User: What surface of the target does this minibinder cover?

Model: It lies across a set of strands and their adjoining loops on a DUF3168 domain-containing protein from Fusobacterium. All structures and effects discussed here come from computation, not experiment.

User: Here is the target: MIREIENGLKAIIERIVESKVLPSPDRIEKKIHVFTGYIPFENESYVTPAIAIRVNKGENTLEKRVLNCHIVFQMYNDDSTSQAYDSLYEIGQLLVDKIIEQGTVNQIAEISPSIKWEVPEQQPVPYYIFDIDLQLISRKTYRTDVDDWINGRE

And the starting binder: PLEHAERALEILREQAGSSLAFARLFQTGVILNPALIELKGEPDLKRQLKAVQRQLGEIANTVEENPERIRELADEAIEIVRRGIEEVERRRGS

Predicted starting complex, target first:
Amino acid sequence: MIREIENGLKAIIERIVESKVLPSPDRIEKKIHVFTGYIPFENESYVTPAIAIRVNKGENTLEKRVLNCHIVFQMYNDDSTSQAYDSLYEIGQLLVDKIIEQGTVNQIAEISPSIKWEVPEQQPVPYYIFDIDLQLISRKTYRTDVDDWINGRE
Amino acid sequence: PLEHAERALEILREQAGSSLAFARLFQTGVILNPALIELKGEPDLKRQLKAVQRQLGEIANTVEENPERIRELADEAIEIVRRGIEEVERRRGS
């Protein structure tokens, strides 16, 4: 369930940013890499620009699961702080707008339209982050004990 | 790259336990990769930094619950990175 939601978000975000290329520490422009869960520490290659997707906290009720999701966009620019912030806000706002527009993760979770975002004042120049915090609602559509009662099993 | 890693680690340490902790951990994890490449000439320091990087990765999903562990790992990494900066500067200036 959680992995399916993270992978669904990954696919959505990859489509949102697929046309975007940004500077990298390798001094070439690269597409934005989208990750779920942990950073791939086993690879020593540069991984910027990048977006990380994390679903790690939730609350369950009888009817639904409410999940907290954290999406972090990181970029690199060693030429111009002004250009860096222009790109950061452009892509960060595009992410927020398009995620709201998407509304659901496939057919397994609803995206709450109340999305919070932040660009922290402290940035380890030439690296910059745009931080997004949102909620997902995964509804239970079926209970095994109710099914067993209806069918006369167990 | 070592100097970028030092700054990112300092911010991570400062913001451990805050709402930005995960964002800073992700940022730091990414920035450590070029720093490890710069340490190719210092295999002991590279191994030490890689071990800290691995430990940071292991707690990434529980970062909000472990602010003291993050500060501890950041302090270890900062020491390694500062020693790496000194060794790189010594080789240039020698």
């Amino acid at each position: 369930m959680i992995r399916e939601i993270e992978n669904g978000l990954k696919a959505i975000i990859e489509r949102i940013v697929e046309s975007k290329v940004l500077p990298s520490p390798d001094r070439i422009e690269k597409k934005i890499h989208v990750f779920t869960g942990y950073i791939p520490f086993e690879n020593e290659s540069y991984v910027t620009p990048a977006i990380a997707i994390r679903v790690n906290k939730g609350e369950n009720t009888l009817e639904k699961r409410v999940l907290n999701c954290h999406i972090v966009f990181q970029m690199y620019n060693d030429d111009s702080t002004s250009q860096a912030y222009d790109s950061l806000y452009e892509i960060g706002q595009l992410l927020v707008d398009k995620i709201i527009e998407q509304g659901t993760v496939n057919q397994i979770a609803e995206i709450s339209p109340s999305i919070k975002w932040e660009v922290p004042e402290q940035q380890p120049v030439p690296y910059y982050i745009f931080d997004i915090d949102l909620q997902l609602i995964s509804r239970k559509t079926y209970r095994t004990d109710v099914d067993d009662w209806i069918n006369g099993r167990e | 790259p070592l100097e970028h890693a030092e700054r990112a680690l300092e911010i991570l340490r400062e913001q451990a336990g805050s709402s930005l902790a995960f964002a800073r951990l992700f940022q730091t994890g990414v920035i450590l990769n070029p720093a490890l490449i710069e340490l190719k000439g210092e295999p002991d320091l590279k191994r030490q930094l890689k071990a800290v990087q691995r430990q940071l990765g292991e707690i990434a999903n529980t970062v909000e619950e472990n602010p003291e562990r993050i500060r501890e790992l950041a302090d270890e990494a900062i020491e390694i990175v500062r020693r790496g900066i000194e060794e790189v500067e010594r080789r240039r200036g020698s």

Each candidate carries binder mutations and is compared with the parent, the best design so far. Does leucine in place of Ile11 improve complementarity at the interface?

Model: No, predicted binding is unchanged. Leucine keeps this first-helix position against target Gln122 and Pro124 and adds Gln123, but binder Glu14 loses its hydrogen bond to Gln122. The changes may offset each other, and the parent stays.

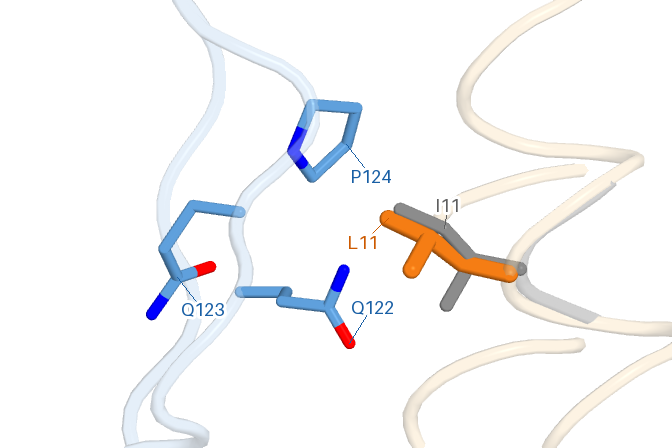
Leucine in place of Ile11 beside target Gln122, Gln123 and Pro124, with the old side chain gray, the new one orange and target residues blue. The close-ups each come from a single predicted structure, whose polar contacts are dashed; some don't hold up in repeat predictions, and the text doesn't count them.

User: Is a candidate with phenylalanine in place of Leu25, histidine in place of Phe26 and leucine in place of Ala60 worth synthesizing for tighter binding?

Model: No, it is predicted to bind worse. Phe25 reaches target Phe41 and Leu60 reaches target Tyr38. Histidine still meets target Ile39, Ala52 and Val72, but trades Ala50 for Tyr38. A polar ring may suit that hydrophobic patch poorly, though no mutation is tested alone.

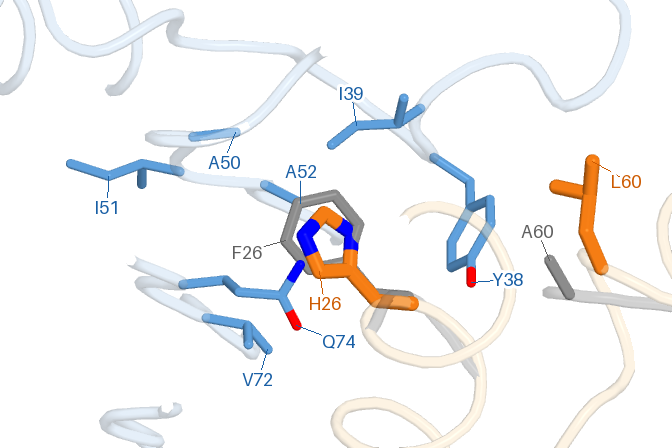
Histidine in place of Phe26 and leucine in place of Ala60, with target Tyr38, Ile39, Ala50, Ala52 and Val72.

User: With isoleucine in place of Gly29, would you call the result a stronger or weaker binder?

Model: Stronger, by prediction. Glycine, in the second helix, only grazes target Ile39 and Phe41, whereas isoleucine rests against both. It probably fills a gap beside these hydrophobic side chains. This candidate becomes the parent.

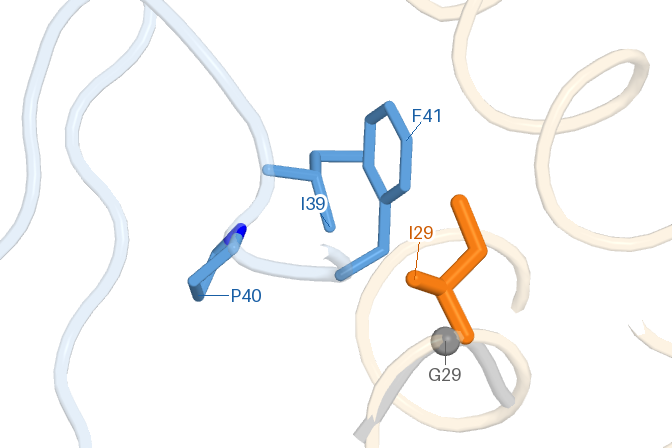
Isoleucine in place of Gly29, near target Ile39, Pro40 and Phe41.

User: How would you characterise the impact of glutamine in place of Asn61 on the bound state?

Model: The modelled bound state is essentially unaltered. This loop residue hydrogen-bonds to target Arg54 through its backbone, which glutamine does equally well. The parent keeps asparagine.

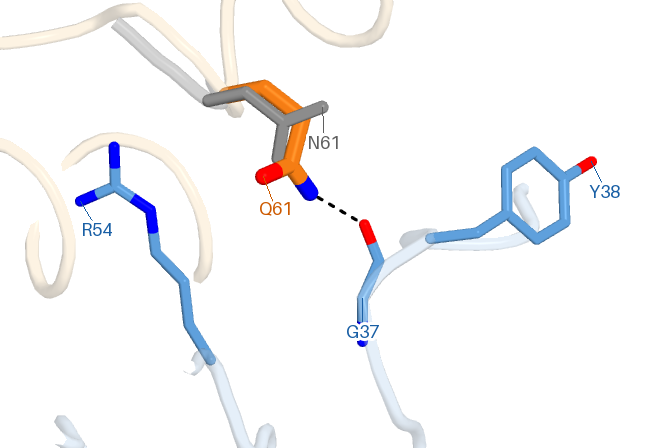
Glutamine in place of Asn61, near target Gly37, Tyr38 and Arg54.

User: Is binding enhanced by tryptophan in place of Phe22?

Model: Yes, predicted binding is enhanced. In the parent, this second-helix phenylalanine lies on target Arg54, His70 and Val72. Tryptophan keeps those and also reaches Ala52, so its broader ring plausibly covers the strands more fully. Although binder Ala60 loses a backbone hydrogen bond to target Arg54, this is the new parent.

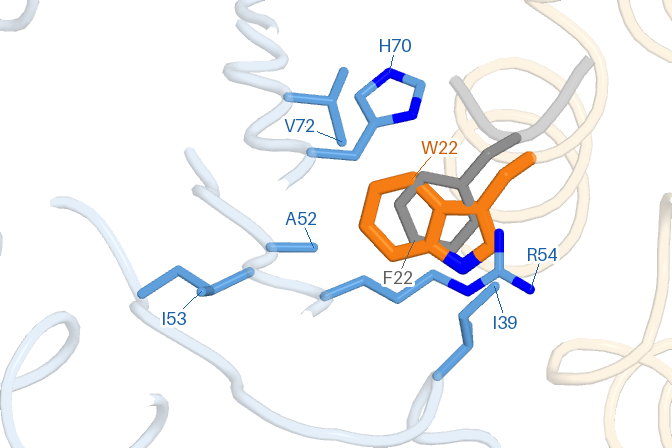
Tryptophan in place of Phe22, over target Ala52, Arg54, His70 and Val72.

User: Does valine in place of Ile37 represent an improvement?

Model: No, computed binding is neither better nor worse. Isoleucine, further along the second helix, leans on target Glu44 and Tyr46, while the shorter valine merely brushes Ser45. Binder Lys46 also loses its salt bridge to target Glu44. These contacts seem to contribute little, and the parent stands.

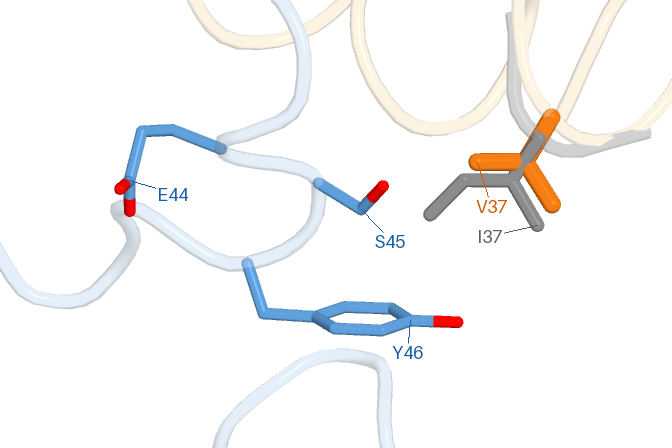
Valine in place of Ile37, beside target Glu44, Ser45 and Tyr46.

User: Do glycine in place of Arg24, methionine in place of Ile37 and methionine in place of Asn61 improve complementarity?

Model: No, predicted binding worsens. Arg24 lies along target Pro120 and Ile129 and hydrogen-bonds to the backbone of target Gln122, and glycine gives up nearly all of that. Met37 finds no lasting contact, while Met61 keeps the backbone bond. Losing arginine is a plausible cause, but the effects cannot be separated.

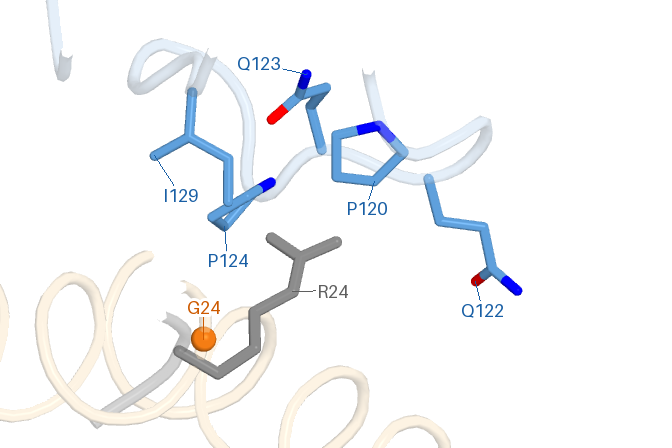
Glycine in place of Arg24, with target Pro120, Gln122 and Ile129.

User: Is it worth synthesizing arginine in place of Ile37, glutamate in place of the binder's Arg54 and leucine in place of Ala60?

Model: Probably not; predicted binding looks unchanged. Arg37 forms a salt bridge with target Asp26 and stays against Glu44, but leaves Tyr46. Glu54 drops the arginine's contact with target Phe41, and Leu60 touches target Ile39 as alanine does. Gains and losses may cancel, so nothing carries forward.

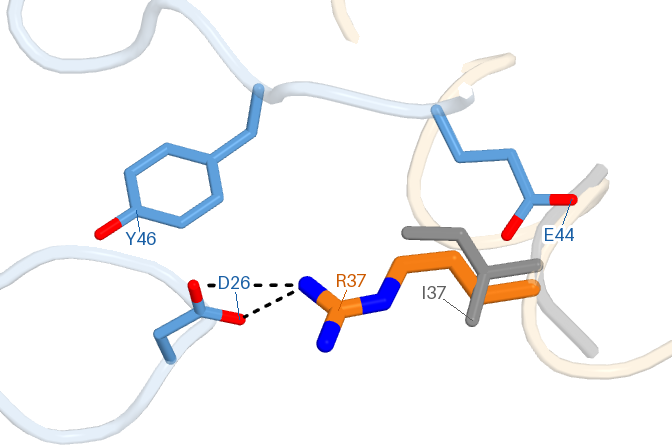
Arginine in place of Ile37, with target Asp26, Glu44 and Tyr46.

User: Would glycine in place of Ile29 give a stronger or weaker binder?

Model: Weaker, the predictions say. This reversal removes the packing against target Ile39. Binder Leu25 and Leu56 pick up target Phe41, apparently without making up the loss, which supports the value of a hydrophobic side chain here. Isoleucine stays.

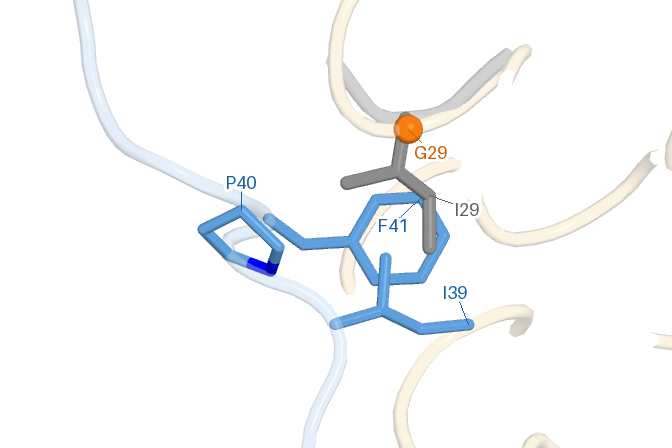
Glycine in place of Ile29, near target Ile39, Pro40 and Phe41.

User: What does leucine in place of Trp22 do to the bound state?

Model: It is predicted to destabilise it. Leucine retains target Arg54 and His70 and gains Asn56, but no longer reaches Ala52 or Val72. Since tryptophan also outperforms phenylalanine, the site seems to reward a broad ring more than hydrophobicity alone. Tryptophan stays.

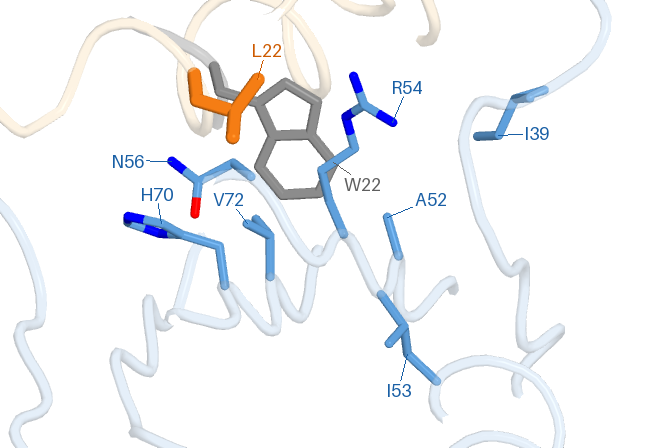
Leucine in place of Trp22, with target Ala52, Arg54, Asn56, His70 and Val72.

User: Is binding enhanced by phenylalanine in place of Arg24, valine in place of the binder's Arg54 and tyrosine in place of Asn61?

Model: No, predicted binding is diminished. Phe24 still covers target Pro120 and Ile129 but cannot hydrogen-bond to the Gln122 backbone. Val54 loses target Phe41, while Tyr61 adds target Tyr38. Both candidates lacking Arg24 fare worse, hinting that its hydrogen bond matters, though each carries other mutations.

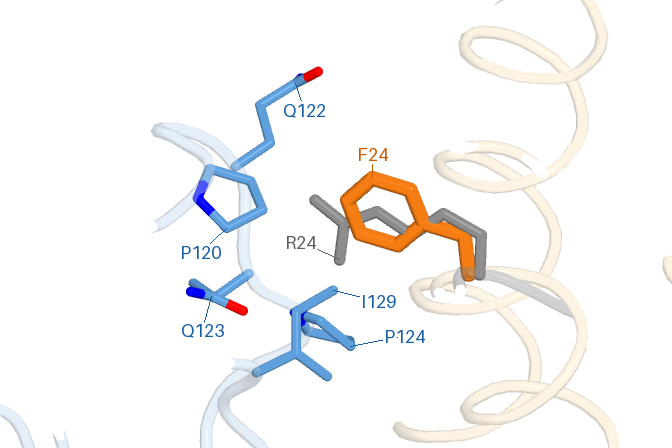
Phenylalanine in place of Arg24, with target Pro120, Gln122 and Ile129.

User: Do alanine in place of Val30, valine in place of Pro34 and glutamine in place of Val88 represent an improvement?

Model: Yes, a predicted improvement. Ala30 keeps the contact with target Val47, and Val34 adds target Pro25 to the Tyr46 that proline touches. Position 88, in the fourth helix, makes no stable target contact either way. Replacing proline may also steady the second helix, but no single mutation can be credited. All three enter the parent.

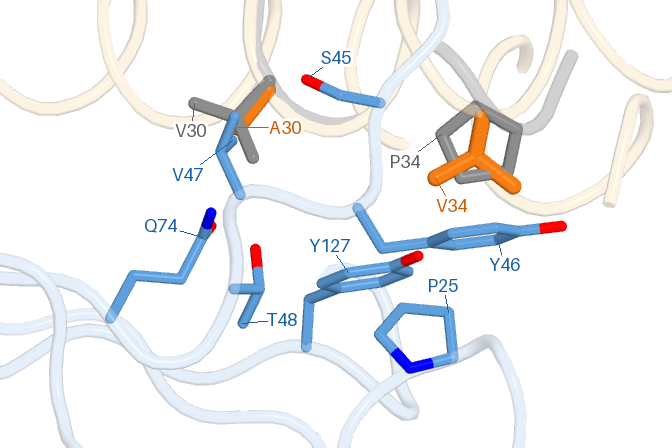
Alanine in place of Val30 and valine in place of Pro34, with target Pro25, Tyr46 and Val47.

User: Does leucine in place of Arg7 improve complementarity?

Model: No, modelled binding is unchanged. Either side chain sits against target Pro124 from the first helix, so the positive charge appears dispensable. The parent remains.

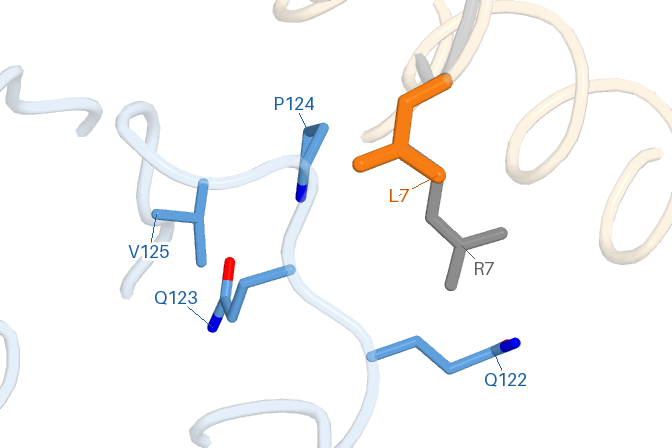
Leucine in place of Arg7, near target Gln122, Gln123 and Pro124.

User: Is asparagine in place of Arg7 worth synthesizing for tighter binding?

Model: Probably not; binding is expected to stay the same. Asparagine also meets target Pro124. With charged, hydrophobic and small polar residues faring alike, the position looks tolerant, and arginine is kept.

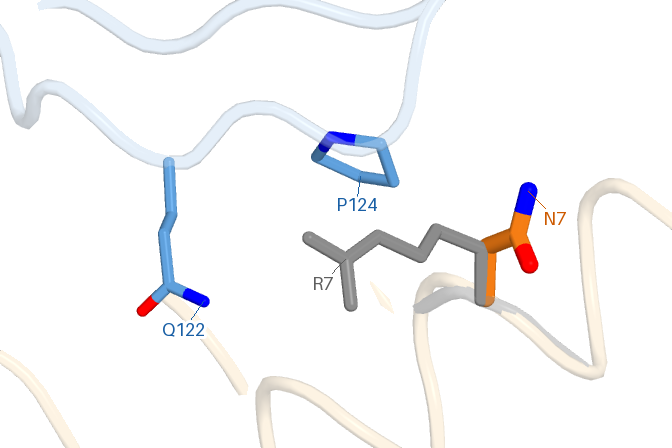
Asparagine in place of Arg7, near target Gln122 and Pro124.

User: Would you call the candidate with leucine in place of Ala8 stronger or weaker?

Model: Much weaker, by prediction. Both residues touch target Pro124, but with leucine, binder Ile11 loses target Gln123, Trp22 loses target Ile39 and Arg24 loses target Pro120. The contacts do not fully explain so large a drop, though the bulkier side chain may crowd the proline and shift the binder. Alanine stays.

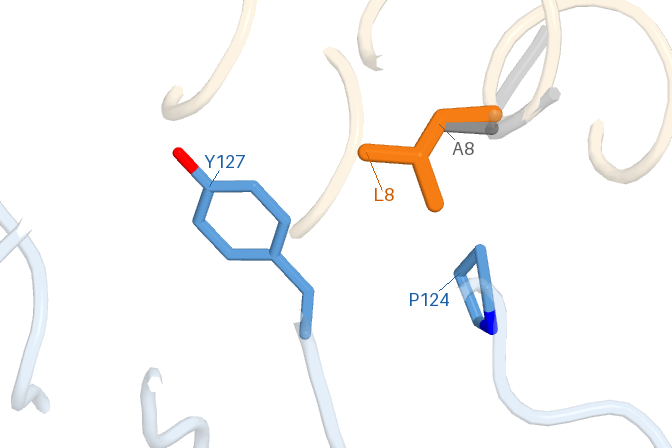
Leucine in place of Ala8, beside target Pro124 and Tyr127.

User: How do serine in place of Ile31, lysine in place of the binder's Arg54 and glutamine in place of Glu64 affect the bound state?

Model: They are predicted to destabilise it greatly. Ser31 still touches target Tyr127 but offers less hydrophobic surface, and binder His4 loses that tyrosine. Neutral Gln64 gives up the salt bridge to target Arg54, while binder position 54 hardly reaches the target either way. The lost packing, the lost charge or both could be responsible.

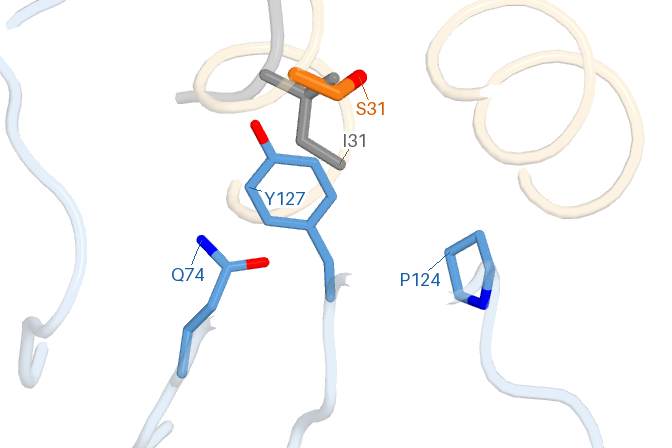
Serine in place of Ile31, with target Gln74, Pro124 and Tyr127.

User: Which design comes out best overall?

Model: The one with tryptophan in place of Phe22, isoleucine in place of Gly29, alanine in place of Val30, valine in place of Pro34 and glutamine in place of Val88. It is predicted to bind far better than the start, with a confidently modelled interface.

Its sequence is: PLEHAERALEILREQAGSSLAWARLFQTIAILNVALIELKGEPDLKRQLKAVQRQLGEIANTVEENPERIRELADEAIEIVRRGIEEQERRRGS

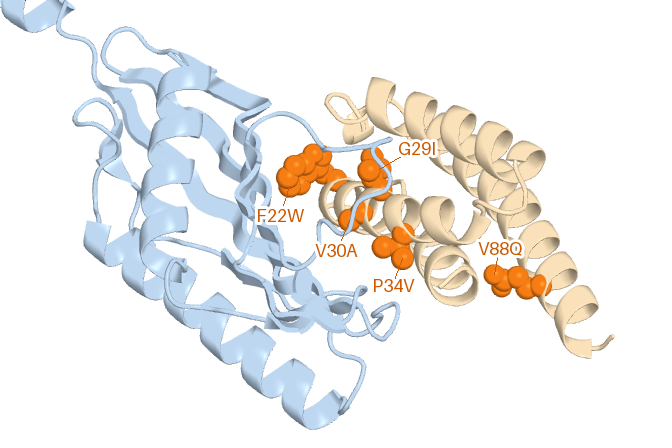
The whole final complex, with the target pale blue, the binder pale orange and side chains that differ from the start as orange spheres.

User: So what does this target want from a binder?

Model: The predictions favor a largely hydrophobic second helix, with a broad aromatic ring at binder position 22 over target Ala52, Arg54, His70 and Val72, and a hydrophobic side chain at 29 against target Ile39 and Phe41. They also favor a small residue at 8, facing target Pro124.

On evidence from combined mutations only, they favor Ala30 with Val34, and keeping Phe26 on the hydrophobic patch, Arg24 bonded to the target's Gln122 backbone, Ile31 on target Tyr127 and Glu64 paired with target Arg54. Binder positions 7, 11, 37 and 61 tolerate the single mutations tried. The changes to avoid most clearly are bulk at 8, glycine at 29 and a smaller side chain at 22.